The target is a bacterial S-adenosylmethionine tRNA ribosyltransferase.

Target sequence: MDGGARLEQAIGELLDLRRPGTTICPSEAARRVDPAEWRELMPAARAAAGRLAAAGQVEVTQGGVVVDVATARGPVRIRRPEG

Starting antibody Fv, numbered sequentially along each chain: VH: EVQLVESGGGLVQPGGSLRLSCAASGFTFSNYYMNWVRQAPGKGLEWVGEIGTKSYGSTTHYAESVKGRFTISRDDSKNSLYLQMNSLKTEDTAVYYCARYEEEYSGPGSSGRVFDPWGQGTTVTVSS VL: DIVMTQTPLSLSVTPGQPASISCKSSQSLGNNGIILSLNWVLQKPGQSPQRLIYEIDNRASGVPDRFSGSGSGTDFTLKISRVEAEDVGVYYCMQDGKSVTFGQGTKLEIK

Here is the predicted structure of the unmutated complex.
Amino acid sequence: MDGGARLEQAIGELLDLRRPGTTICPSEAARRVDPAEWRELMPAARAAAGRLAAAGQVEVTQGGVVVDVATARGPVRIRRPEG
Amino acid sequence: EVQLVESGGGLVQPGGSLRLSCAASGFTFSNYYMNWVRQAPGKGLEWVGEIGTKSYGSTTHYAESVKGRFTISRDDSKNSLYLQMNSLKTEDTAVYYCARYEEEYSGPGSSGRVFDPWGQGTTVTVSS
Amino acid sequence: DIVMTQTPLSLSVTPGQPASISCKSSQSLGNNGIILSLNWVLQKPGQSPQRLIYEIDNRASGVPDRFSGSGSGTDFTLKISRVEAEDVGVYYCMQDGKSVTFGQGTKLEIK
């Protein structure tokens, strides 16, 4: 499983550990994949969130507002879409 | 200034009902998940439940100890959070706090959620 | 439900000395030894609870750098490098997952 796929899987697993509709930070996925070097995974973790968002599986937010992770500046949160 | 103020506490008999309110000010209330947390006299904190934003369906979640007896609601036009408590038991005696579920940022690429602020609490006593 | 167990339940510390509080979860909250929903909350005497540490090791805004969090898997620690009089109160760990649960609290006192 490549690094991007591992990060996508981590995002899904972490969201499943949370109440529906609550959020996680991309750093949680990065830490789940590599706790020692997670900061180096942050660009990849944000990219993984973007791919999941493009696939309709998550939303990326800032301050509760859905954003495009590719253009957003600063920290973001990840959540499941309301279904 | 961001503030939460709880009200509606009091003395009630077992089996009774009581409705708590939490008035919010100083922030855009409708953008935030809101929570109730209680603390029995001389004891620790116990989460009661939460309610999400309207844009996310105002979804509620409850601790097992209160499911089926307590209902959380919100009125965004009044910046208010509510806790309807039914079938009260002596074990429900506590100070009840409302708390905003807020995002925290400590550095680039790192974020998380905390309860901030908390209100000052309102006391519920369930006694015969 | 996930049970959070704190030790010690009470701690008496000479000013200027370090303090350490343990929090153990009944289940791993993450994989590969990481729990990312573990927070610490402080309740000072006569006050409402307040934020302290979020997501294991991140200090909330305004929290002095003498506070630090660490841990993985089921074992987490809050440390205060040099206790000051203003640090008295009850410290709670909490997990924020399928539900929210708190530890029993650790009362910190100055001797």
């Amino acid at each position: 499983m490549d690094g991007g796929a591992r990060l996508e899987q981590a995002i899904g697993e972490l969201l499943d550990l949370r109440r529906p509709g609550t959020t996680i930070c991309p750093s949680e996925a990065a830490r789940r994949v590599d706790p020692a070097e997670w900061r180096e995974l942050m660009p990849a973790a944000r990219a993984a969130a973007g791919r999941l968002a493009a696939a309709g599986q998550v939303e990326v937010t800032q301050g509760g507002v859905v954003v495009d992770v590719a253009t957003a500046r600063g920290p973001v949160r990840i959540r499941r879409p309301e279904g | 200034e961001v503030q939460l103020v709880e009200s509606g506490g009091g003395l009630v008999q077992p089996g009774g009902s009581l409705r708590l309110s939490c008035a919010a000010s100083g922030f855009t209330f409708s953008n935030y998940y809101m929570n109730w947390v209680r603390q029995a006299p001389g004891k620790g904190l116990e989460w009661v439940g939460e309610i999400g934003t309207k844009s996310y369906g105002s979804t509620t979640h409850y601790a097992e100890s209160v499911k089926g007896r307590f209902t959380i609601s919100r009125d965004d036009s009044k910046n208010s959070l509510y806790l309807q408590m039914n079938s009260l038991k002596t074990e429900d005696t506590a100070v009840y706090y409302c708390a905003r579920y807020e995002e925290e940022y400590s550095g680039p690429g790192s974020s998380g959620r905390v309860f901030d602020p908390w209100g000052q609490g309102t006391t519920v006593t369930v006694s015969s | 439900d996930i049970v959070m167990t704190q030790t010690p339940l009470s701690l008496s510390v000479t000013p200027g000395q370090p303090a350490s509080i343990s929090c153990k979860s009944s289940q791993s909250l993450g994989n590969n030894g990481i729990i990312l929903s573990l927070n610490w909350v402080l309740q000072k005497p006569g006050q409402s609870p307040q934020r302290l540490i979020y997501e294991i090791d991140n200090r909330a805004s305004g929290v002095p750098d003498r506070f630090s969090g660490s841990g993985s898997g089921t074992d987490f620690t809050l440390k205060i490098s040099r206790v000051e009089a203003e640090d008295v109160g009850v410290y709670y760990c909490m997990q924020d997952g399928k539900s929210v649960t708190f530890g029993q609290g650790t009362k910190l006192e100055i001797k």

All structures and outcomes here are computed predictions rather than measurements, and real binding may differ.

The first candidate mutates VL asparagine 32, which only grazes target Arg32, to glutamate. With this mutation applied, predicted binding is maintained. The glutamate finds no lasting partner, which probably explains why its charge adds nothing. The starting design remains the parent, on which the next candidate is built.

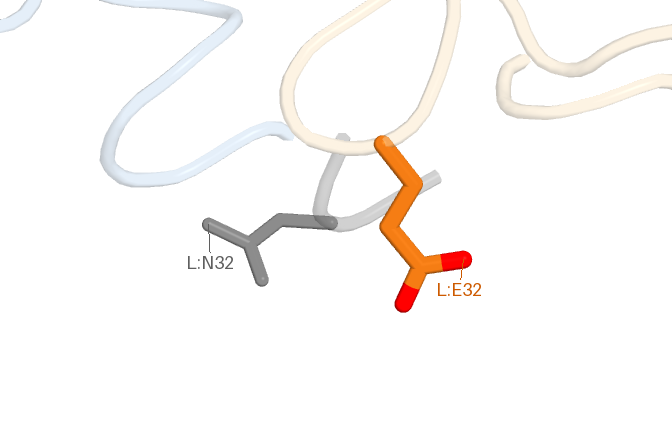
VL asparagine 32 to glutamate, overlaid on the new pose, with the old side chain gray and the new orange; target residues, otherwise blue, are too distant to appear. Each close-up shows one of several predicted models, with close polar atoms joined by dashes; the discussion ignores those that don't recur across predictions.

The next candidate combines VH glycine 112 to leucine, VL leucine 36 to threonine and VL serine 99 to threonine. VL Leu36 rests against target Leu14, Glu28 and Arg31, while the glycine and serine skim target Arg77 and Arg19, respectively. This form is predicted to perform on a par with the parent and is set aside. VL Thr36 loses the packing, and the other two sites stay marginal. New contacts elsewhere, including a salt bridge from VH Glu103 to target Arg77, may compensate.

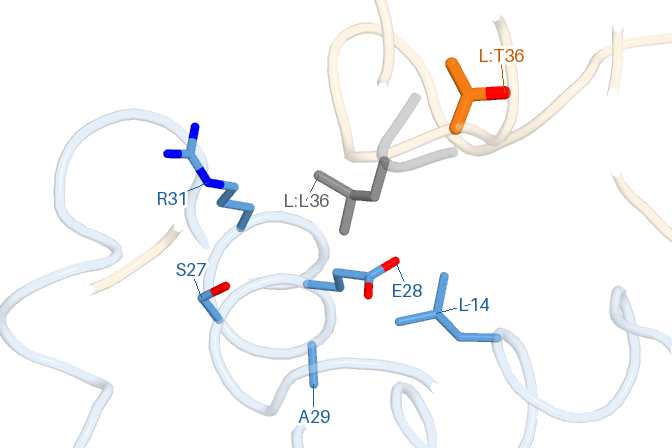
VL leucine 36 to threonine, beside target Leu14, Glu28 and Arg31.

VH proline 108 to aspartate comes with VL asparagine 31 to leucine and VL valine 100 to isoleucine. The proline has no stable contact, the asparagine lies against target Arg32, and the valine just reaches target Arg19. The model rates this a likely better binder, and it becomes the parent. VH Asp108 forms a salt bridge with target Arg39, VL Leu31 meets target Leu17, and VL Ile100 packs against target Arg19. Charge pairing and added nonpolar contact may both contribute.

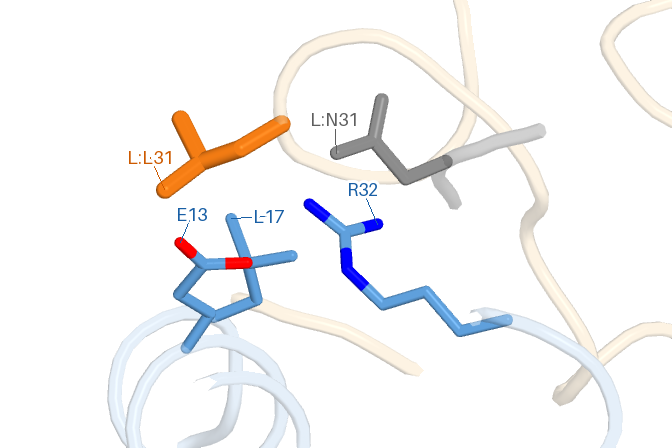
VL asparagine 31 to leucine, overlaid on the new pose, with target Glu13, Leu17 and Arg32.

Next come VH serine 111 to glutamate, VL lysine 98 to methionine and VL isoleucine 100 to aspartate. The serine hydrogen-bonds to target Val76 and Arg77, the lysine to the backbone of target Asp16 and Leu17, and the isoleucine leans on target Arg19. The predicted outcome is a loss of binding, so the parent stays. VL Asp100 pairs with target Arg19, but the other two sites lose their hydrogen bonds and the pose shifts. The new salt bridge apparently cannot repay those losses.

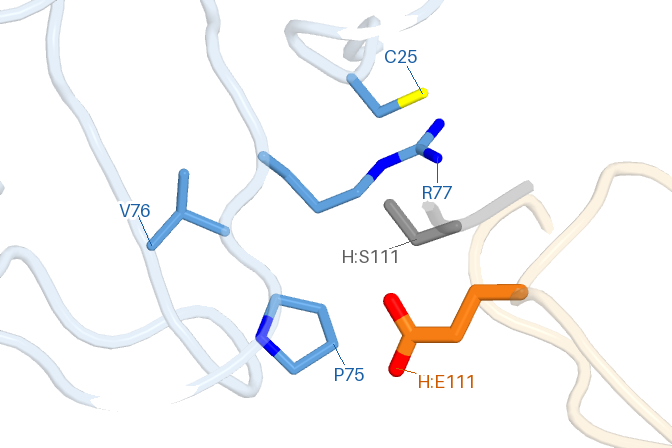
VH serine 111 to glutamate, near target Pro75, Val76 and Arg77.

VH tyrosine 56 to phenylalanine is paired with VL aspartate 96 to glutamate. The tyrosine hydrogen-bonds to the backbone of target Arg80 and Glu82, and the aspartate forms a salt bridge with target Arg19. With both applied, binding is expected to be reduced, and neither is kept. VL Glu96 pairs with target Arg18 and Arg19, but VH Phe56, lacking a hydroxyl, retains only packing. The missing hydrogen bonds may matter, as may the loss of VH Asp108's bridge to target Arg39.

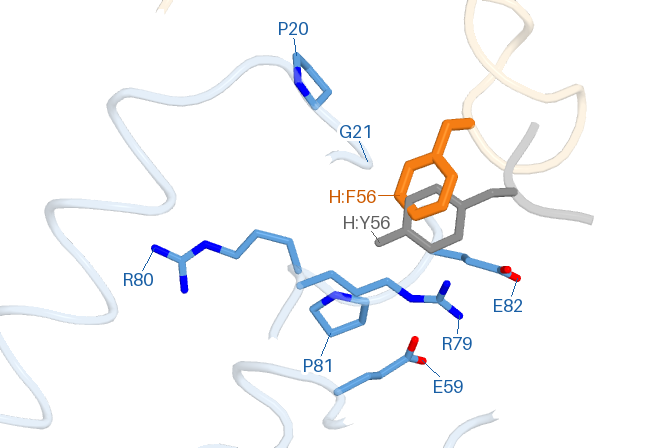
VH tyrosine 56 to phenylalanine, among target Gly21, Arg79, Arg80 and Glu82.

VH arginine 113 to leucine is tested alone. The arginine lies against target Arg77, close to that residue's positive charge and that of target Arg18. The leucine form performs better than the parent in the prediction and replaces it. VH Leu113 makes only glancing contact with target Thr23 and Arg77, so the benefit probably comes from removing charge repulsion.

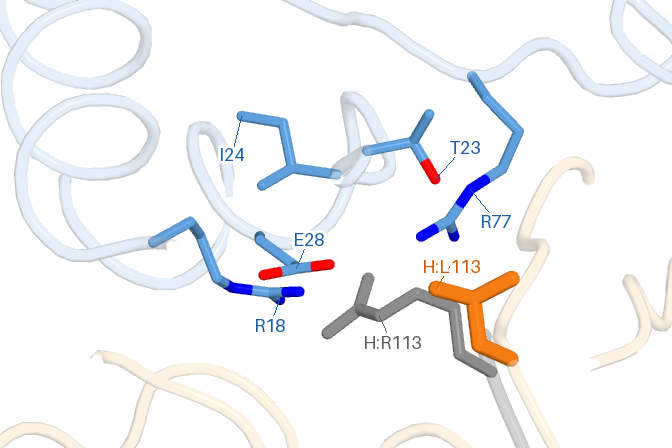
VH arginine 113 to leucine, with target Arg18, Thr23 and Arg77.

Another candidate carries VH serine 110 to asparagine, VL aspartate 96 to serine and VL isoleucine 100 to valine. VH Ser110 sits loosely by target Ser27, the aspartate pairs with target Arg18 and Arg19, and the isoleucine contacts the latter. It is modelled as a likely poorer binder and is dropped. VH Asn110 hydrogen-bonds to target Ser27 and VL Ser96 to target Arg19, but these seem poor substitutes for the salt bridges and the packing that the shorter valine gives up.

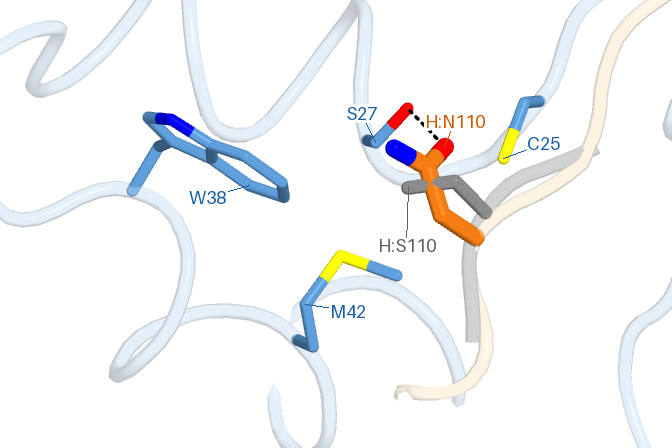
VH serine 110 to asparagine, near target Cys25, Ser27 and Trp38.

VL aspartate 57 to glutamine accompanies VL glycine 97 to phenylalanine. The aspartate forms a salt bridge with target Arg31, and the glycine backbone hydrogen-bonds to target Arg19. The computed outcome is a large loss of binding, and the parent stands. VL Phe97 packs against target Leu17 and Arg18 and still bonds through its backbone, but VL Gln57 loses the bridge and several VH contacts disappear. Lost charge, added bulk or both could be responsible.

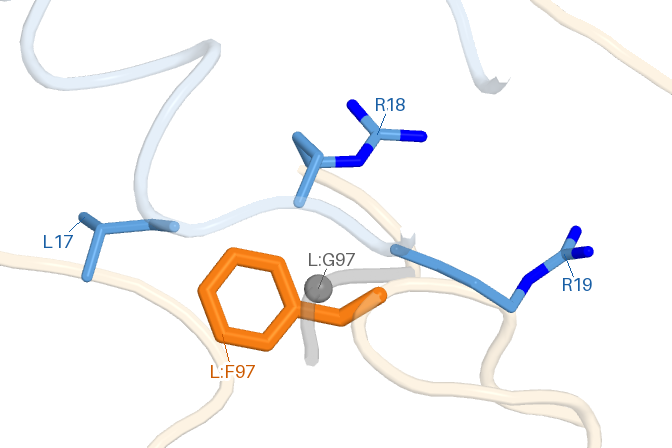
VL glycine 97 to phenylalanine, beside target Leu17, Arg18 and Arg19.

VH tyrosine 33 to phenylalanine is combined with VL leucine 31 to valine. The tyrosine hydrogen-bonds to the backbone of target Gly21, while the leucine, in this parent, only brushes target Arg32. With these mutations, predicted binding is reduced, and both are discarded. VH Phe33 rests on target Gly21 and Thr22 without the hydrogen bond. Since VL Val31 remains peripheral, the missing hydroxyl is a plausible cause, though it is not tested alone.

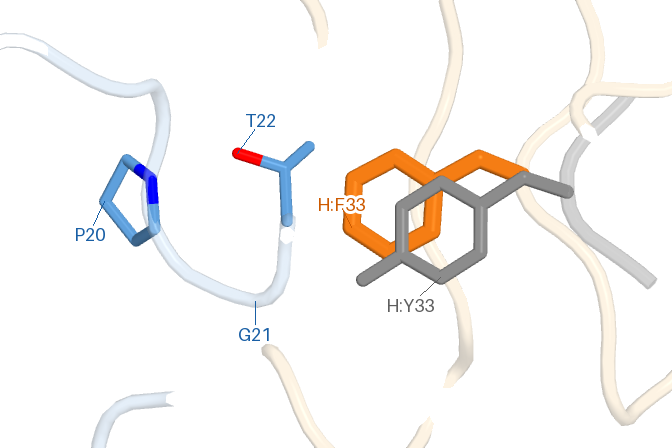
VH tyrosine 33 to phenylalanine, with target Pro20, Gly21 and Thr22.

VH glycine 52 to glutamine is tried with VL serine 99 to threonine. The glycine has no steady partner, and the serine lightly touches target Arg19. This form is predicted to outperform the parent, and both mutations are carried forward. VH Gln52 hydrogen-bonds to the backbone of target Pro20, and VH Trp47 now meets target Arg19, while VL Thr99 stays marginal. The pair may help by securing this target loop.

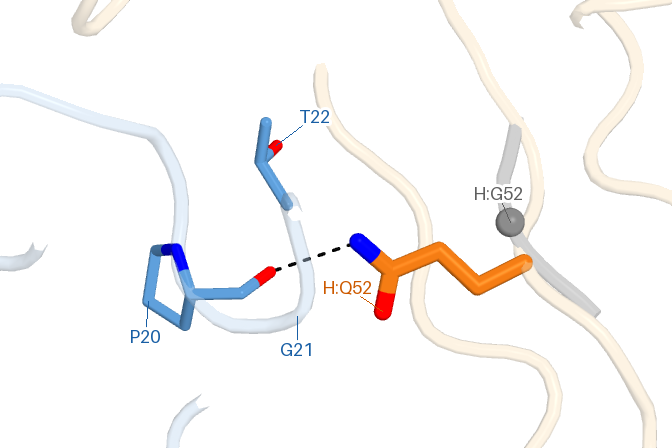
VH glycine 52 to glutamine, beside target Pro20, Gly21 and Thr22.

The next mutations are VH glycine 109 to glutamate and VL leucine 29 to serine. The glycine grazes target Met42 and Pro75, and the leucine makes no lasting contact. The prediction is a likely better binder, which becomes the parent. VH Glu109 packs against target Arg39 and forms a salt bridge with it, while VL Ser29 stays off the interface. Charge pairing plausibly contributes, along with new hydrogen bonds from VH Tyr101, Tyr105 and Ser110.

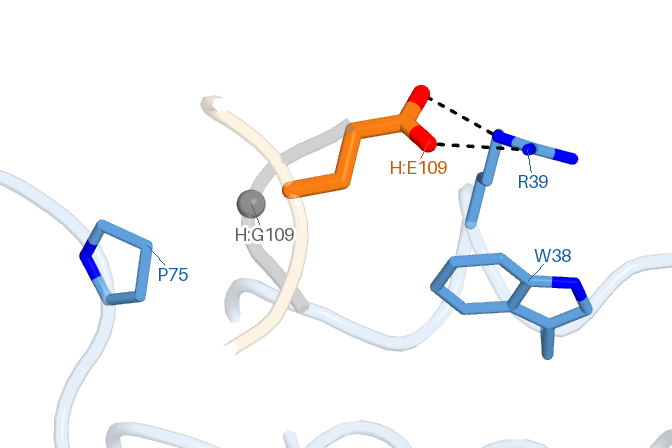
VH glycine 109 to glutamate, near target Trp38, Arg39 and Pro75.

VL aspartate 57 to phenylalanine joins VL aspartate 96 to methionine. The first aspartate pairs with target Arg31 and Arg39, the second with target Arg18 and Arg19. The expected outcome is a loss of binding, leaving the parent unchanged. VL Phe57 has no stable contact, and VL Met96 only skims its arginines. Nonpolar side chains cannot form salt bridges, which probably accounts for the decline.

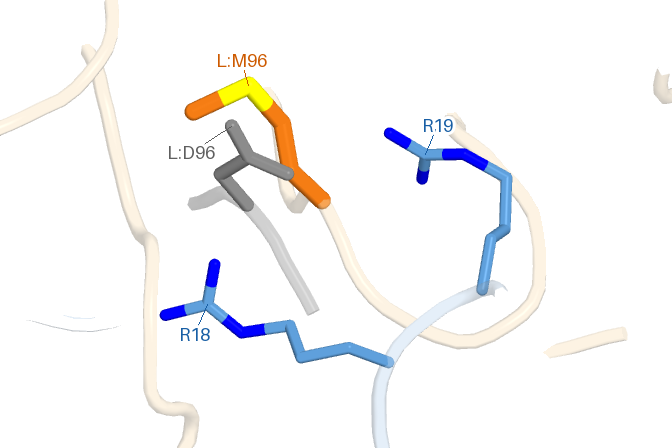
VL aspartate 96 to methionine, with target Arg18 and Arg19.

VH glutamine 52 to threonine comes with VL lysine 98 to tryptophan. The old side chains hydrogen-bond to the target backbone at Pro20 and Asp16, respectively. With both replaced, modelled binding is reduced, and the parent is retained. VL Trp98 preserves the lysine's packing and backbone bond with target Leu17, but both side-chain bonds vanish. Threonine is probably too short, and tryptophan too rigid, to reproduce them.

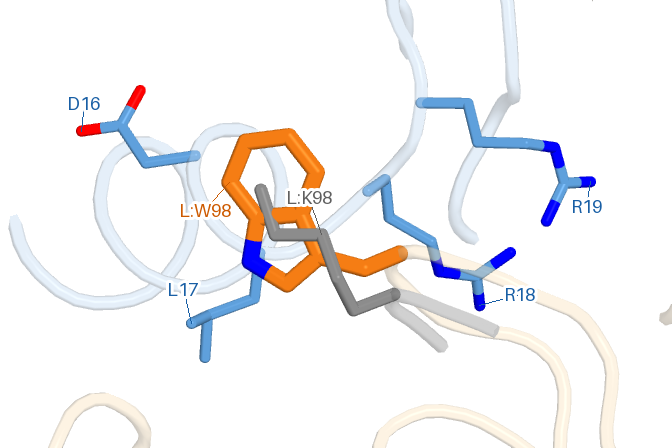
VL lysine 98 to tryptophan, along target Asp16, Leu17, Arg18 and Arg19.

Another candidate combines VH serine 110 to aspartate, VL glycine 97 to aspartate and VL lysine 98 to proline. The serine hydrogen-bonds to target Ser27, the glycine to target Arg19, and the lysine to target Asp16 and Leu17. This form is predicted to perform far worse than the parent and is rejected. VH Asp110 adds a salt bridge to target Arg31, but the VL loop loses its backbone-to-backbone pairing, although VL Pro98 bonds to target Arg19. Replacing flexible glycine and introducing proline, which has no amide hydrogen, probably disrupts that pairing.

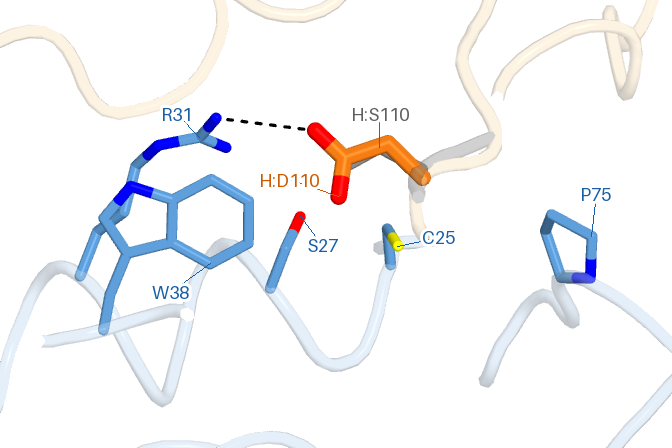
VH serine 110 to aspartate, among target Ser27, Arg31 and Trp38.

VH tyrosine 101 to aspartate is paired with VL isoleucine 100 to valine. Both old residues engage target Arg19, the tyrosine by a hydrogen bond and the isoleucine by packing. The model makes this likely a far poorer binder, and it is not kept. No reliable pose emerges, so contacts cannot explain the result.

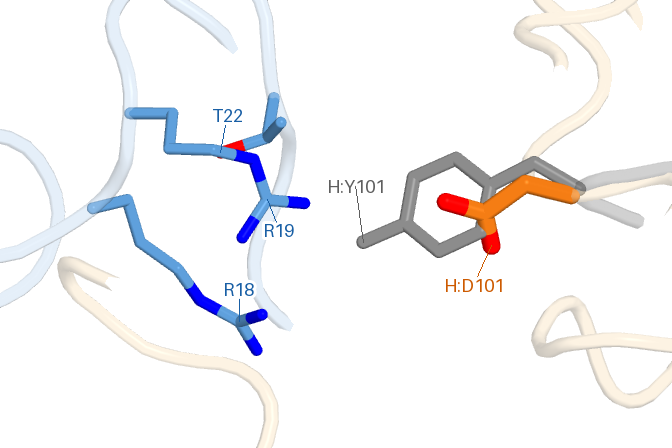
VH tyrosine 101 to aspartate, overlaid on the parent's pose, with target Arg18, Arg19 and Thr22.

The surviving parent is the best design, with a confident modelled interface and far better predicted binding than the start. It carries VH Gln52, Asp108, Glu109 and Leu113, and VL Ser29, Leu31, Thr99 and Ile100.

Final design: VH: EVQLVESGGGLVQPGGSLRLSCAASGFTFSNYYMNWVRQAPGKGLEWVGEIQTKSYGSTTHYAESVKGRFTISRDDSKNSLYLQMNSLKTEDTAVYYCARYEEEYSGDESSGLVFDPWGQGTTVTVSS VL: DIVMTQTPLSLSVTPGQPASISCKSSQSSGLNGIILSLNWVLQKPGQSPQRLIYEIDNRASGVPDRFSGSGSGTDFTLKISRVEAEDVGVYYCMQDGKTITFGQGTKLEIK

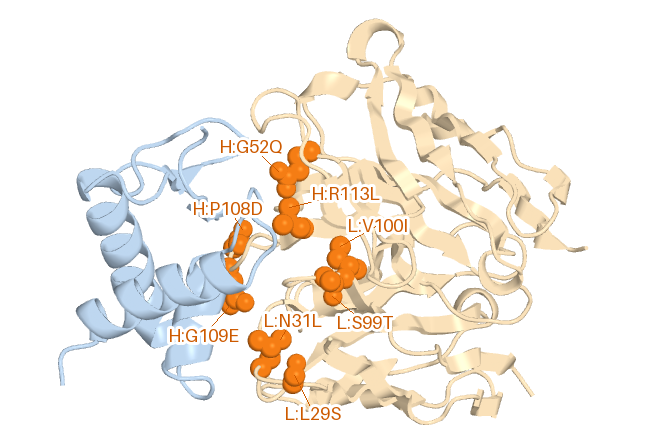
The final complex, with the target pale blue, the binder pale orange and side chains that differ from the start as orange spheres.

The predictions favor a binder that meets this arginine-rich surface with well-placed acids: VL Asp96 for target Arg18 and Arg19, VH Glu50 for target Arg19, VL Asp57 for target Arg31 and Arg39, and VH Glu109 for target Arg39. Near target Arg77, leucine is preferred to arginine at VH 113. That is the only gain traced to a single mutation, so the other preferences are less certain.

They also favor a close fit along the target from Asp16 to Gly21. VH Tyr33, VH Gln52 and VL Lys98 supply polar groups that reach its backbone, VL Gly97 and Lys98 pair with it through their own backbones, and VL Ile100 and VH Tyr101 flank target Arg19. Elsewhere, hydroxyls at VH Tyr56, Ser110 and Ser111 provide hydrogen bonds.

The changes to avoid, by these predictions, are removing those hydroxyls, neutralizing the paired aspartates, enlarging VL Gly97 and replacing VL Lys98. Negative charge alone is not enough, since candidates that gain a salt bridge while giving up hydrogen bonds to the target backbone can still be predicted to bind worse.